# A minibinder for a helical face of a DUF7793 protein

Look first at the phenylalanine on one helix of our target, with a strip of leucine and isoleucine on one side and lysines on the other. The target is a DUF7793 domain-containing protein from a Flavobacteriales bacterium, and our binder has 63 residues. Every structure and binding effect we discuss comes from prediction, and none from measurement.

Target sequence: MNKSINNISLDHAEISLREDGIVEINTKSSSELGIEQCMENQKAYAQLLEAKRYPMIHIVGKYVTIDKKARKYAASEEALRFSVAEAYVITSLAHKILAKFYLKVDKPSVPTKFFSTKVAAENWLKEFL

Starting binder: MLKKIEKLKKLIEKDDREEAIKLMDSMGLSEETAKKAIKIFKEVMKEEGGISNEDVFEFIKSI

That phenylalanine is target Phe101, and the binder meets its helix mainly with helices 3 and 4. We compare each mutant with the template, the best design so far.

## 1. S62M

Binder Ser62, in helix 4, touches target Leu98 and hydrogen-bonds to the backbone of target Ile66. Methionine is predicted to be highly advantageous, and this mutant becomes the template. Met62 packs against target Thr65, Ile66 and Leu98, keeping a bond from its own backbone to target Arg71. Broader nonpolar contact probably outweighs the lost hydrogen bond.

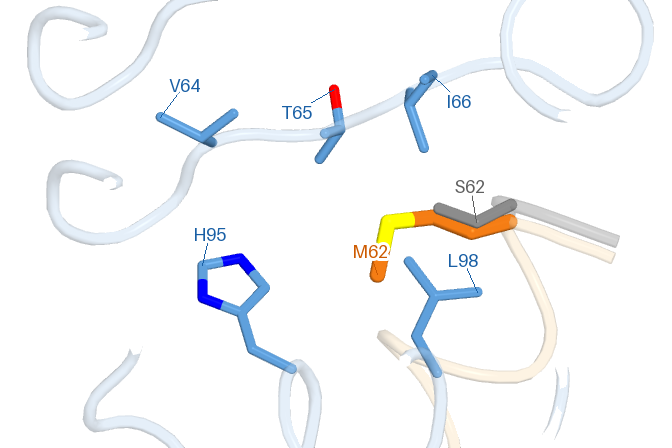
S62M near target Thr65, Ile66 and Leu98, with the old side chain gray, the new one orange and target residues blue. Throughout, dashed lines are the polar contacts of just the one model drawn; the description keeps to bonds found in a majority of the models.

## 2. M62Q

Next, glutamine replaces that methionine and its packing on target Thr65, Ile66 and Leu98. The mutant is inferior by the score. Gln62 restores the bond to Ile66's backbone but stops packing against it, while binder Asp55 loses its bond to target Ala94. This spot seems to prefer a hydrophobic side chain.

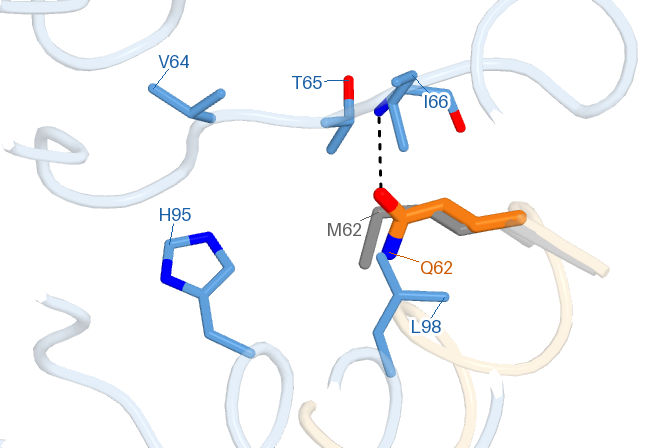
M62Q beside target Thr65, Ile66 and Leu98.

## 3. I40Y

In helix 3, binder Ile40 rests on target Lys100 and Phe101. Tyrosine here is predicted to be deleterious. It keeps both contacts and adds target Lys104, so the ring may simply be too bulky for close approach.

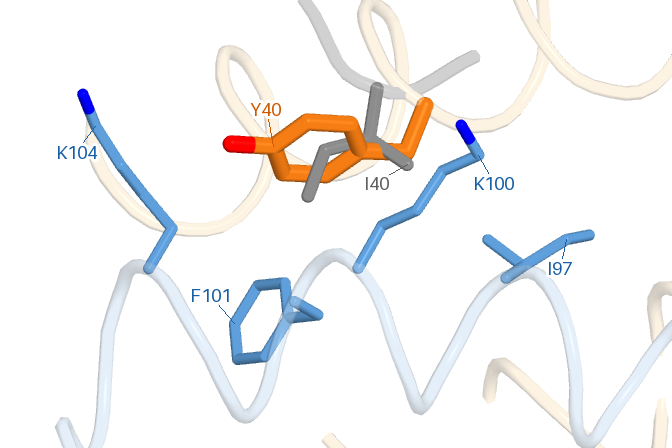
I40Y with target Lys100, Phe101 and Lys104.

## 4. D55E

Binder Asp55, in helix 4, touches target Leu93 and Ala94 and hydrogen-bonds to the latter's backbone. Lengthening it to glutamate is predicted to be damaging. Only the Leu93 contact survives, suggesting that the longer side chain fits poorly despite its identical charge.

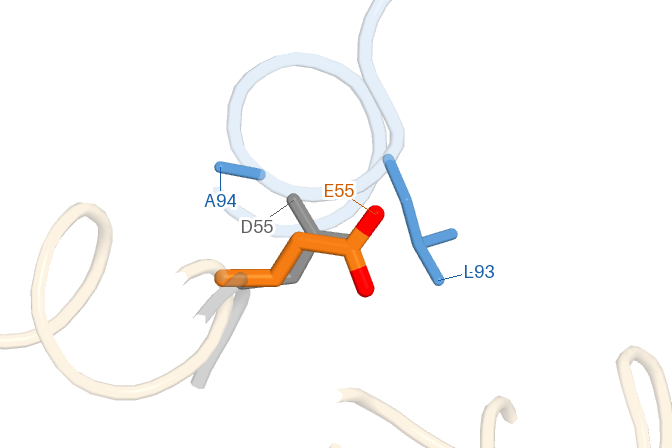
D55E next to target Leu93 and Ala94.

## 5. E48D

Now we shorten binder Glu48, which lies against target Leu93 from helix 3. The change is predicted to be severely deleterious. Asp48 forms a salt bridge with target Lys96 but leaves Leu93. Apparently the charge pair cannot replace the packing of a longer side chain.

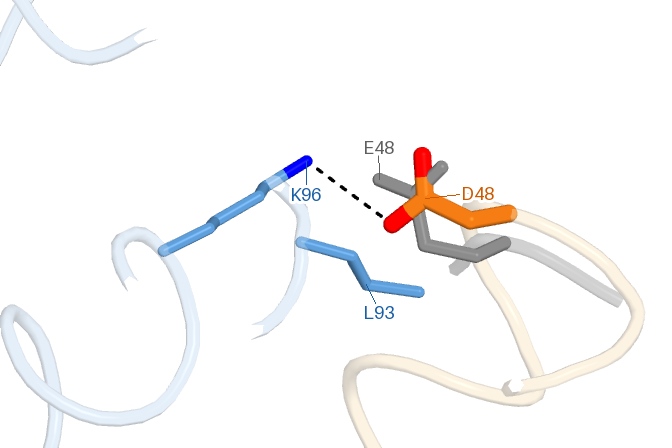
E48D with target Leu93 and Lys96.

## 6. I40S

Back at binder Ile40, on target Lys100 and Phe101, we try serine. This mutant is far superior by the score and takes over as the template. Ser40 keeps both contacts and hydrogen-bonds to Phe101's backbone. Binder Lys36 and Ala37 now reach Phe101 too, and binder Lys39 packs against target Lys104. A small residue plausibly lets the helices settle closer.

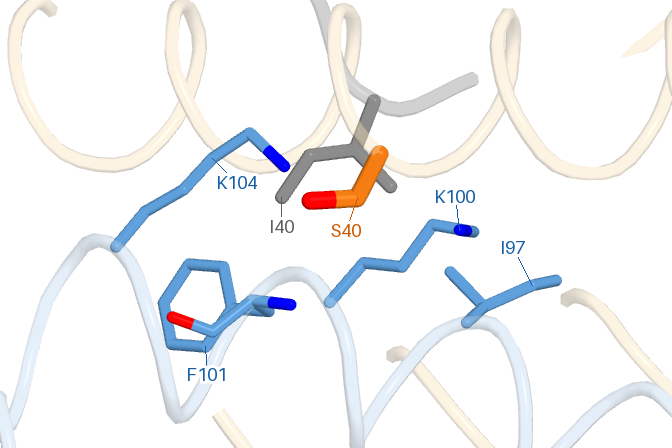
I40S facing target Lys100, Phe101 and Lys104.

## 7. V44Q

One turn along, binder Val44 nestles among target Lys96, Ile97 and Lys100. Glutamine is predicted to be damaging. It retains all three neighbors and adds a hydrogen bond to Lys100, but burying a polar amide beside Ile97 may cost more than that bond returns.

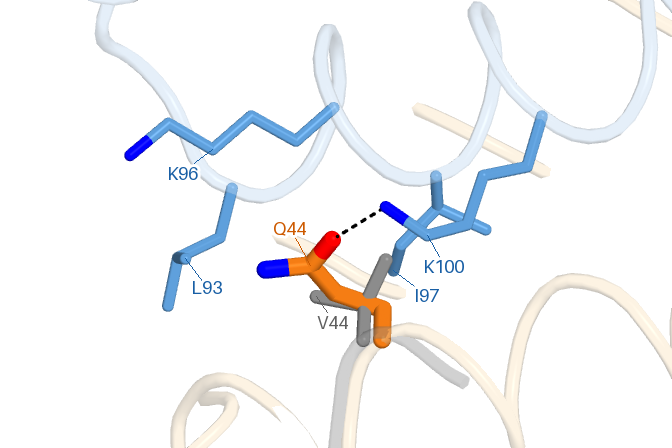
V44Q among target Lys96, Ile97 and Lys100.

## 8. E58R

Binder Glu58, in helix 4, only grazes target Thr65 and Ala94. Reversing its charge with arginine is predicted to be neutral, so the template stays. Arg58 reaches target Tyr63 instead; this position appears peripheral.

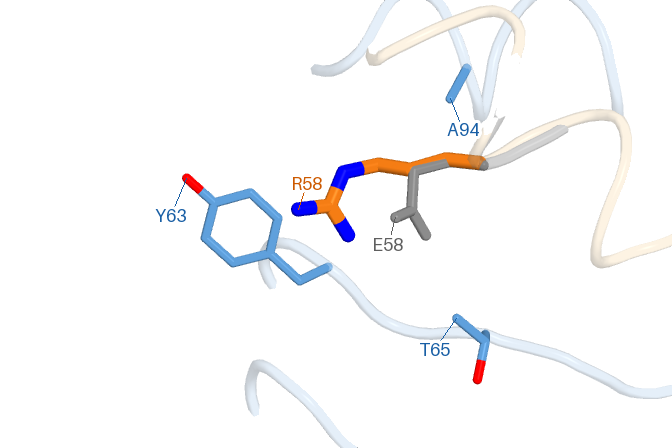
E58R near target Tyr63, Thr65 and Ala94.

## 9. E43F

Binder Glu43, in helix 3, leans on target Lys100 and forms salt bridges with both it and Lys104. With phenylalanine, the mutant is far inferior by the score. The ring still touches Lys100, but both bridges vanish, as does the one from binder Glu47 to Lys100. These lysines likely need acidic partners.

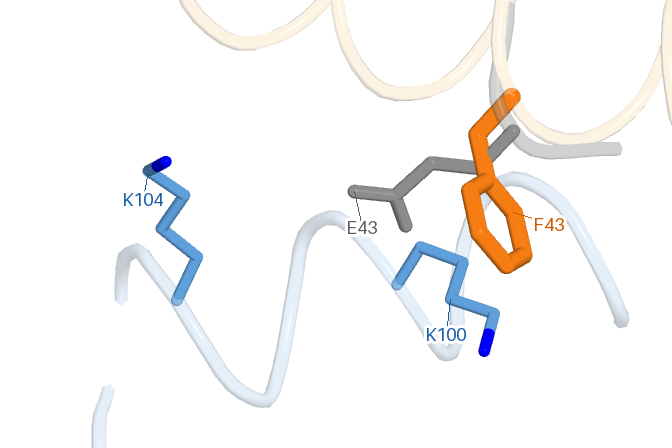
E43F opposite target Lys100 and Lys104.

## 10. F41M

Binder Phe41, also in helix 3, contacts target Ile97. Methionine is predicted to be beneficial, and we carry it into the template. Met41 touches the same residue, while binder Asp55 slips off target Ala94. These contacts leave the gain unexplained.

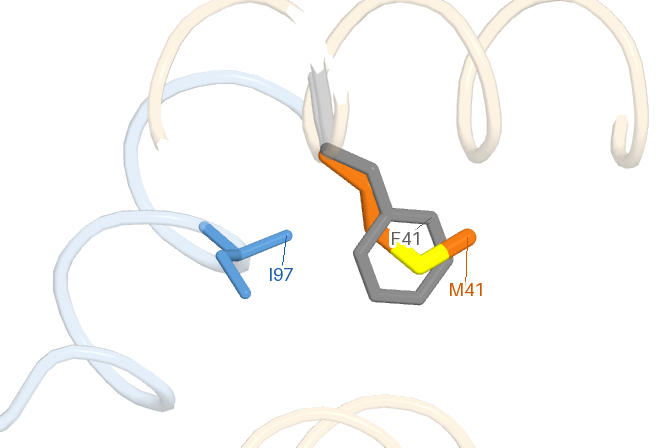
F41M against target Ile97.

## 11. K36F

Earlier in that helix, binder Lys36 lies across target Phe101, Lys104 and Val105. Phenylalanine is predicted to be tolerated, without displacing the template. It meets the same three residues, so a ring seems to offer little beyond lysine's hydrocarbon stem.

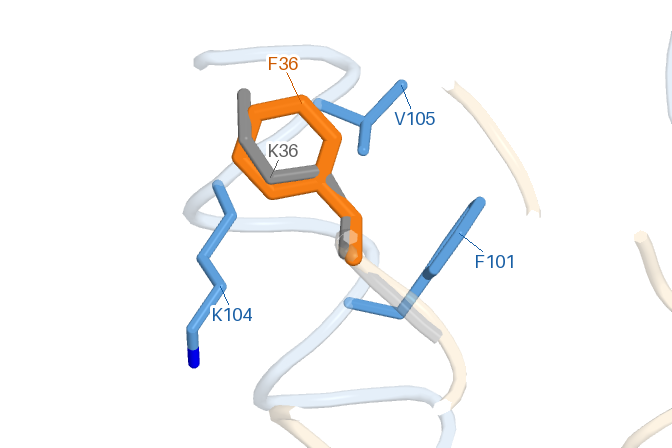
K36F across target Phe101, Lys104 and Val105.

## 12. E48Q

In the present template, binder Glu48 both touches target Leu93 and pairs with target Lys96. Swapping in glutamine is predicted to be neutral, and we keep glutamate. The salt bridge goes while the Leu93 contact stays. Together with the aspartate mutant, this suggests that length matters more than charge here.

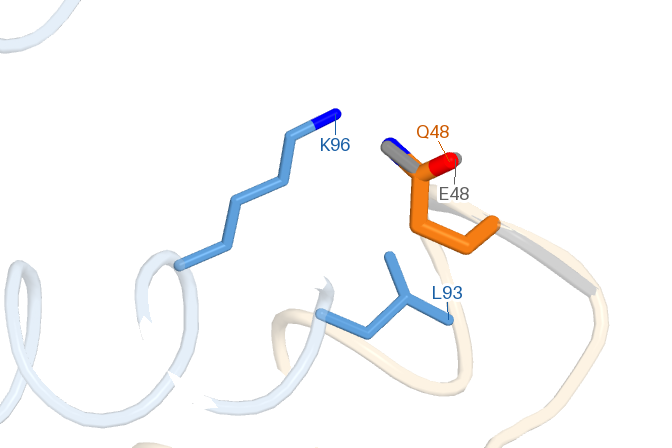
E48Q beside target Leu93 and Lys96.

## 13. I63M

The binder's terminal residue, Ile63, sits against target Phe101. The methionine mutant is about level by the score and is set aside. Met63 holds that contact and gains a bond from its backbone to target Arg71. Either hydrophobic side chain seems adequate.

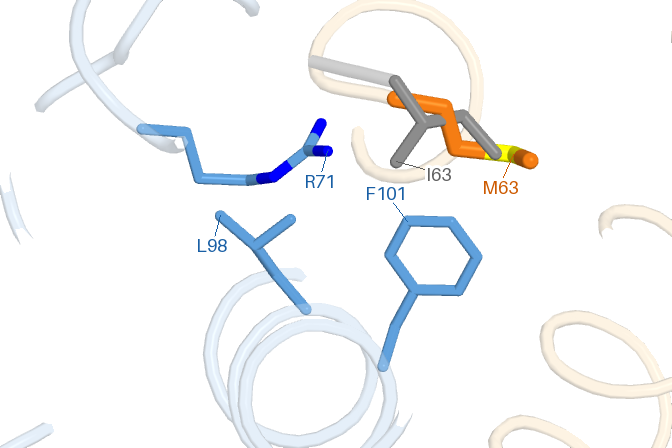
I63M with target Arg71 and Phe101.

## 14. D55Y

Binder Asp55 now touches only target Leu93. Putting tyrosine there is predicted to be deleterious. Tyr55 contacts target Ala94 as well as Leu93, yet, as with glutamate, a larger side chain may be hard to accommodate.

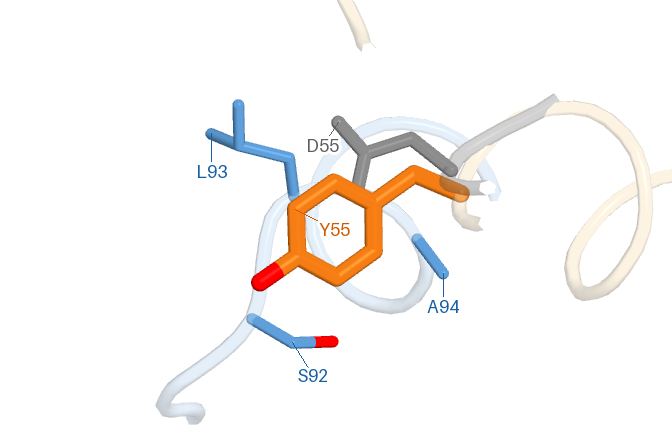
D55Y near target Leu93 and Ala94.

## 15. K36E

We return to binder Lys36, on target Phe101, Lys104 and Val105, and reverse its charge. Glutamate is predicted to be tolerated, leaving the template as it is. All three contacts persist, although binder Lys39 and Ser40 each lose one. Charge appears to matter little at position 36.

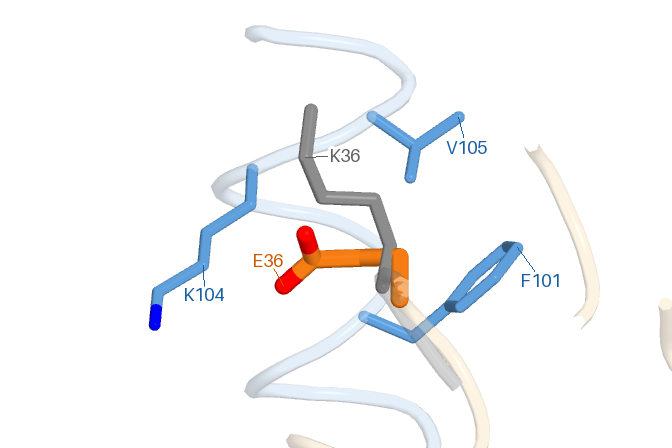
K36E alongside target Phe101, Lys104 and Val105.

## 16. S40N

Binder Ser40 touches target Lys100 and Phe101 and bonds to Phe101's backbone. Asparagine is predicted to be very damaging. Asn40 loses Phe101 altogether and hydrogen-bonds to target Lys104, which binder Lys36 and Lys39 no longer pack against. Polarity alone seems insufficient: serine probably suits through its small size and well-placed hydroxyl.

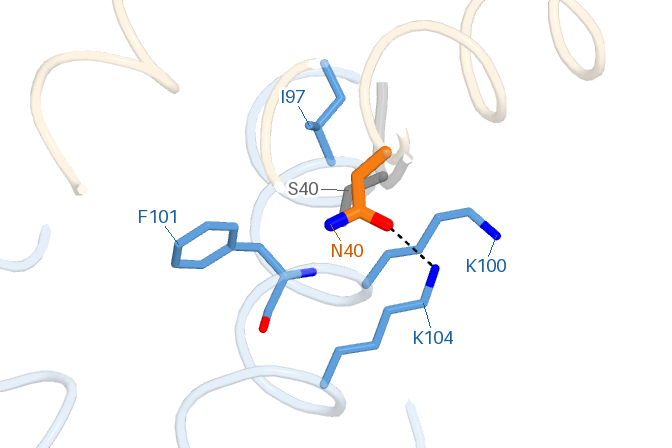
S40N by target Lys100, Phe101 and Lys104.

## 17. M41Y

Binder Met41 rests on target Ile97. A tyrosine in its place is predicted to be neutral, so methionine remains. Tyr41 also touches Ile97, and binder Asp55 regains its bond to target Ala94's backbone. Methionine's earlier advantage over phenylalanine is therefore unlikely to reflect a simple dislike of rings.

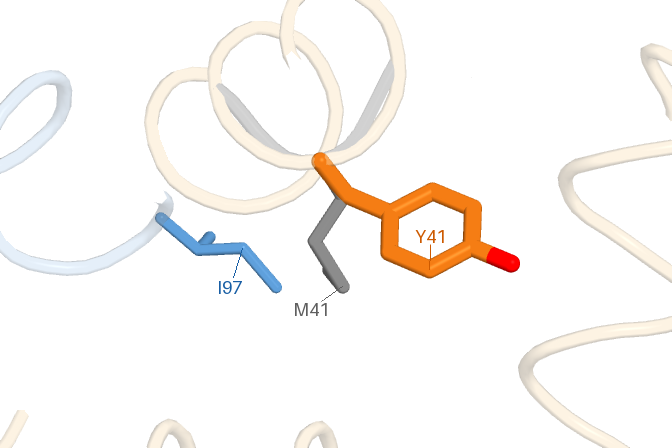
M41Y against target Ile97.

## What this target wants

The best design is I40S+F41M+S62M. It is far superior to the start by the score, and its interface is predicted with confidence.

Final binder: MLKKIEKLKKLIEKDDREEAIKLMDSMGLSEETAKKAIKSMKEVMKEEGGISNEDVFEFIKMI

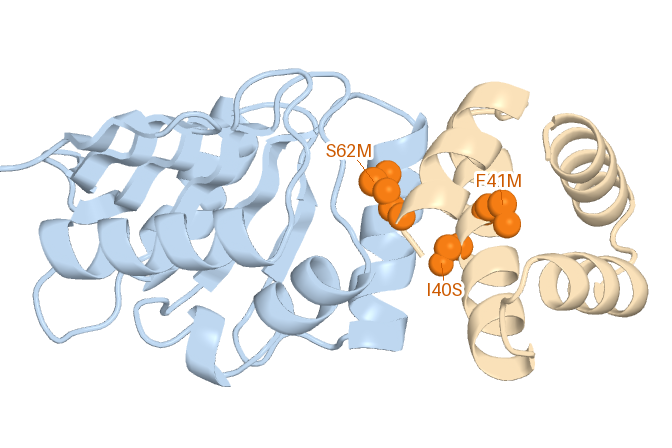
The whole final complex, with the target pale blue, the binder pale orange and the side chains that differ from the start as orange spheres.

The predictions favor hydrophobic cover for the target's nonpolar strip. That means methionine at binder position 62, between target Thr65, Ile66 and Leu98, with valine at 44 and methionine or tyrosine at 41 against target Ile97. Binder Phe59 spans target Ile97, Leu98 and Phe101, although no mutant tests it.

They also favor a small serine at binder position 40, bonded to the backbone of target Phe101, and a glutamate at 43, paired with target Lys100 and Lys104. Binder position 48 calls for glutamate or glutamine, long enough to reach target Leu93, while 55 does best with the short aspartate. Positions 36, 58 and 63 accept the alternatives tried.

The predictions argue against larger residues at 40 or 55, polar ones at 44 or 62, shortening 48, and trading the acid at 43 for a ring. On this surface, a new hydrogen bond or salt bridge alone gives little reason to expect tighter binding.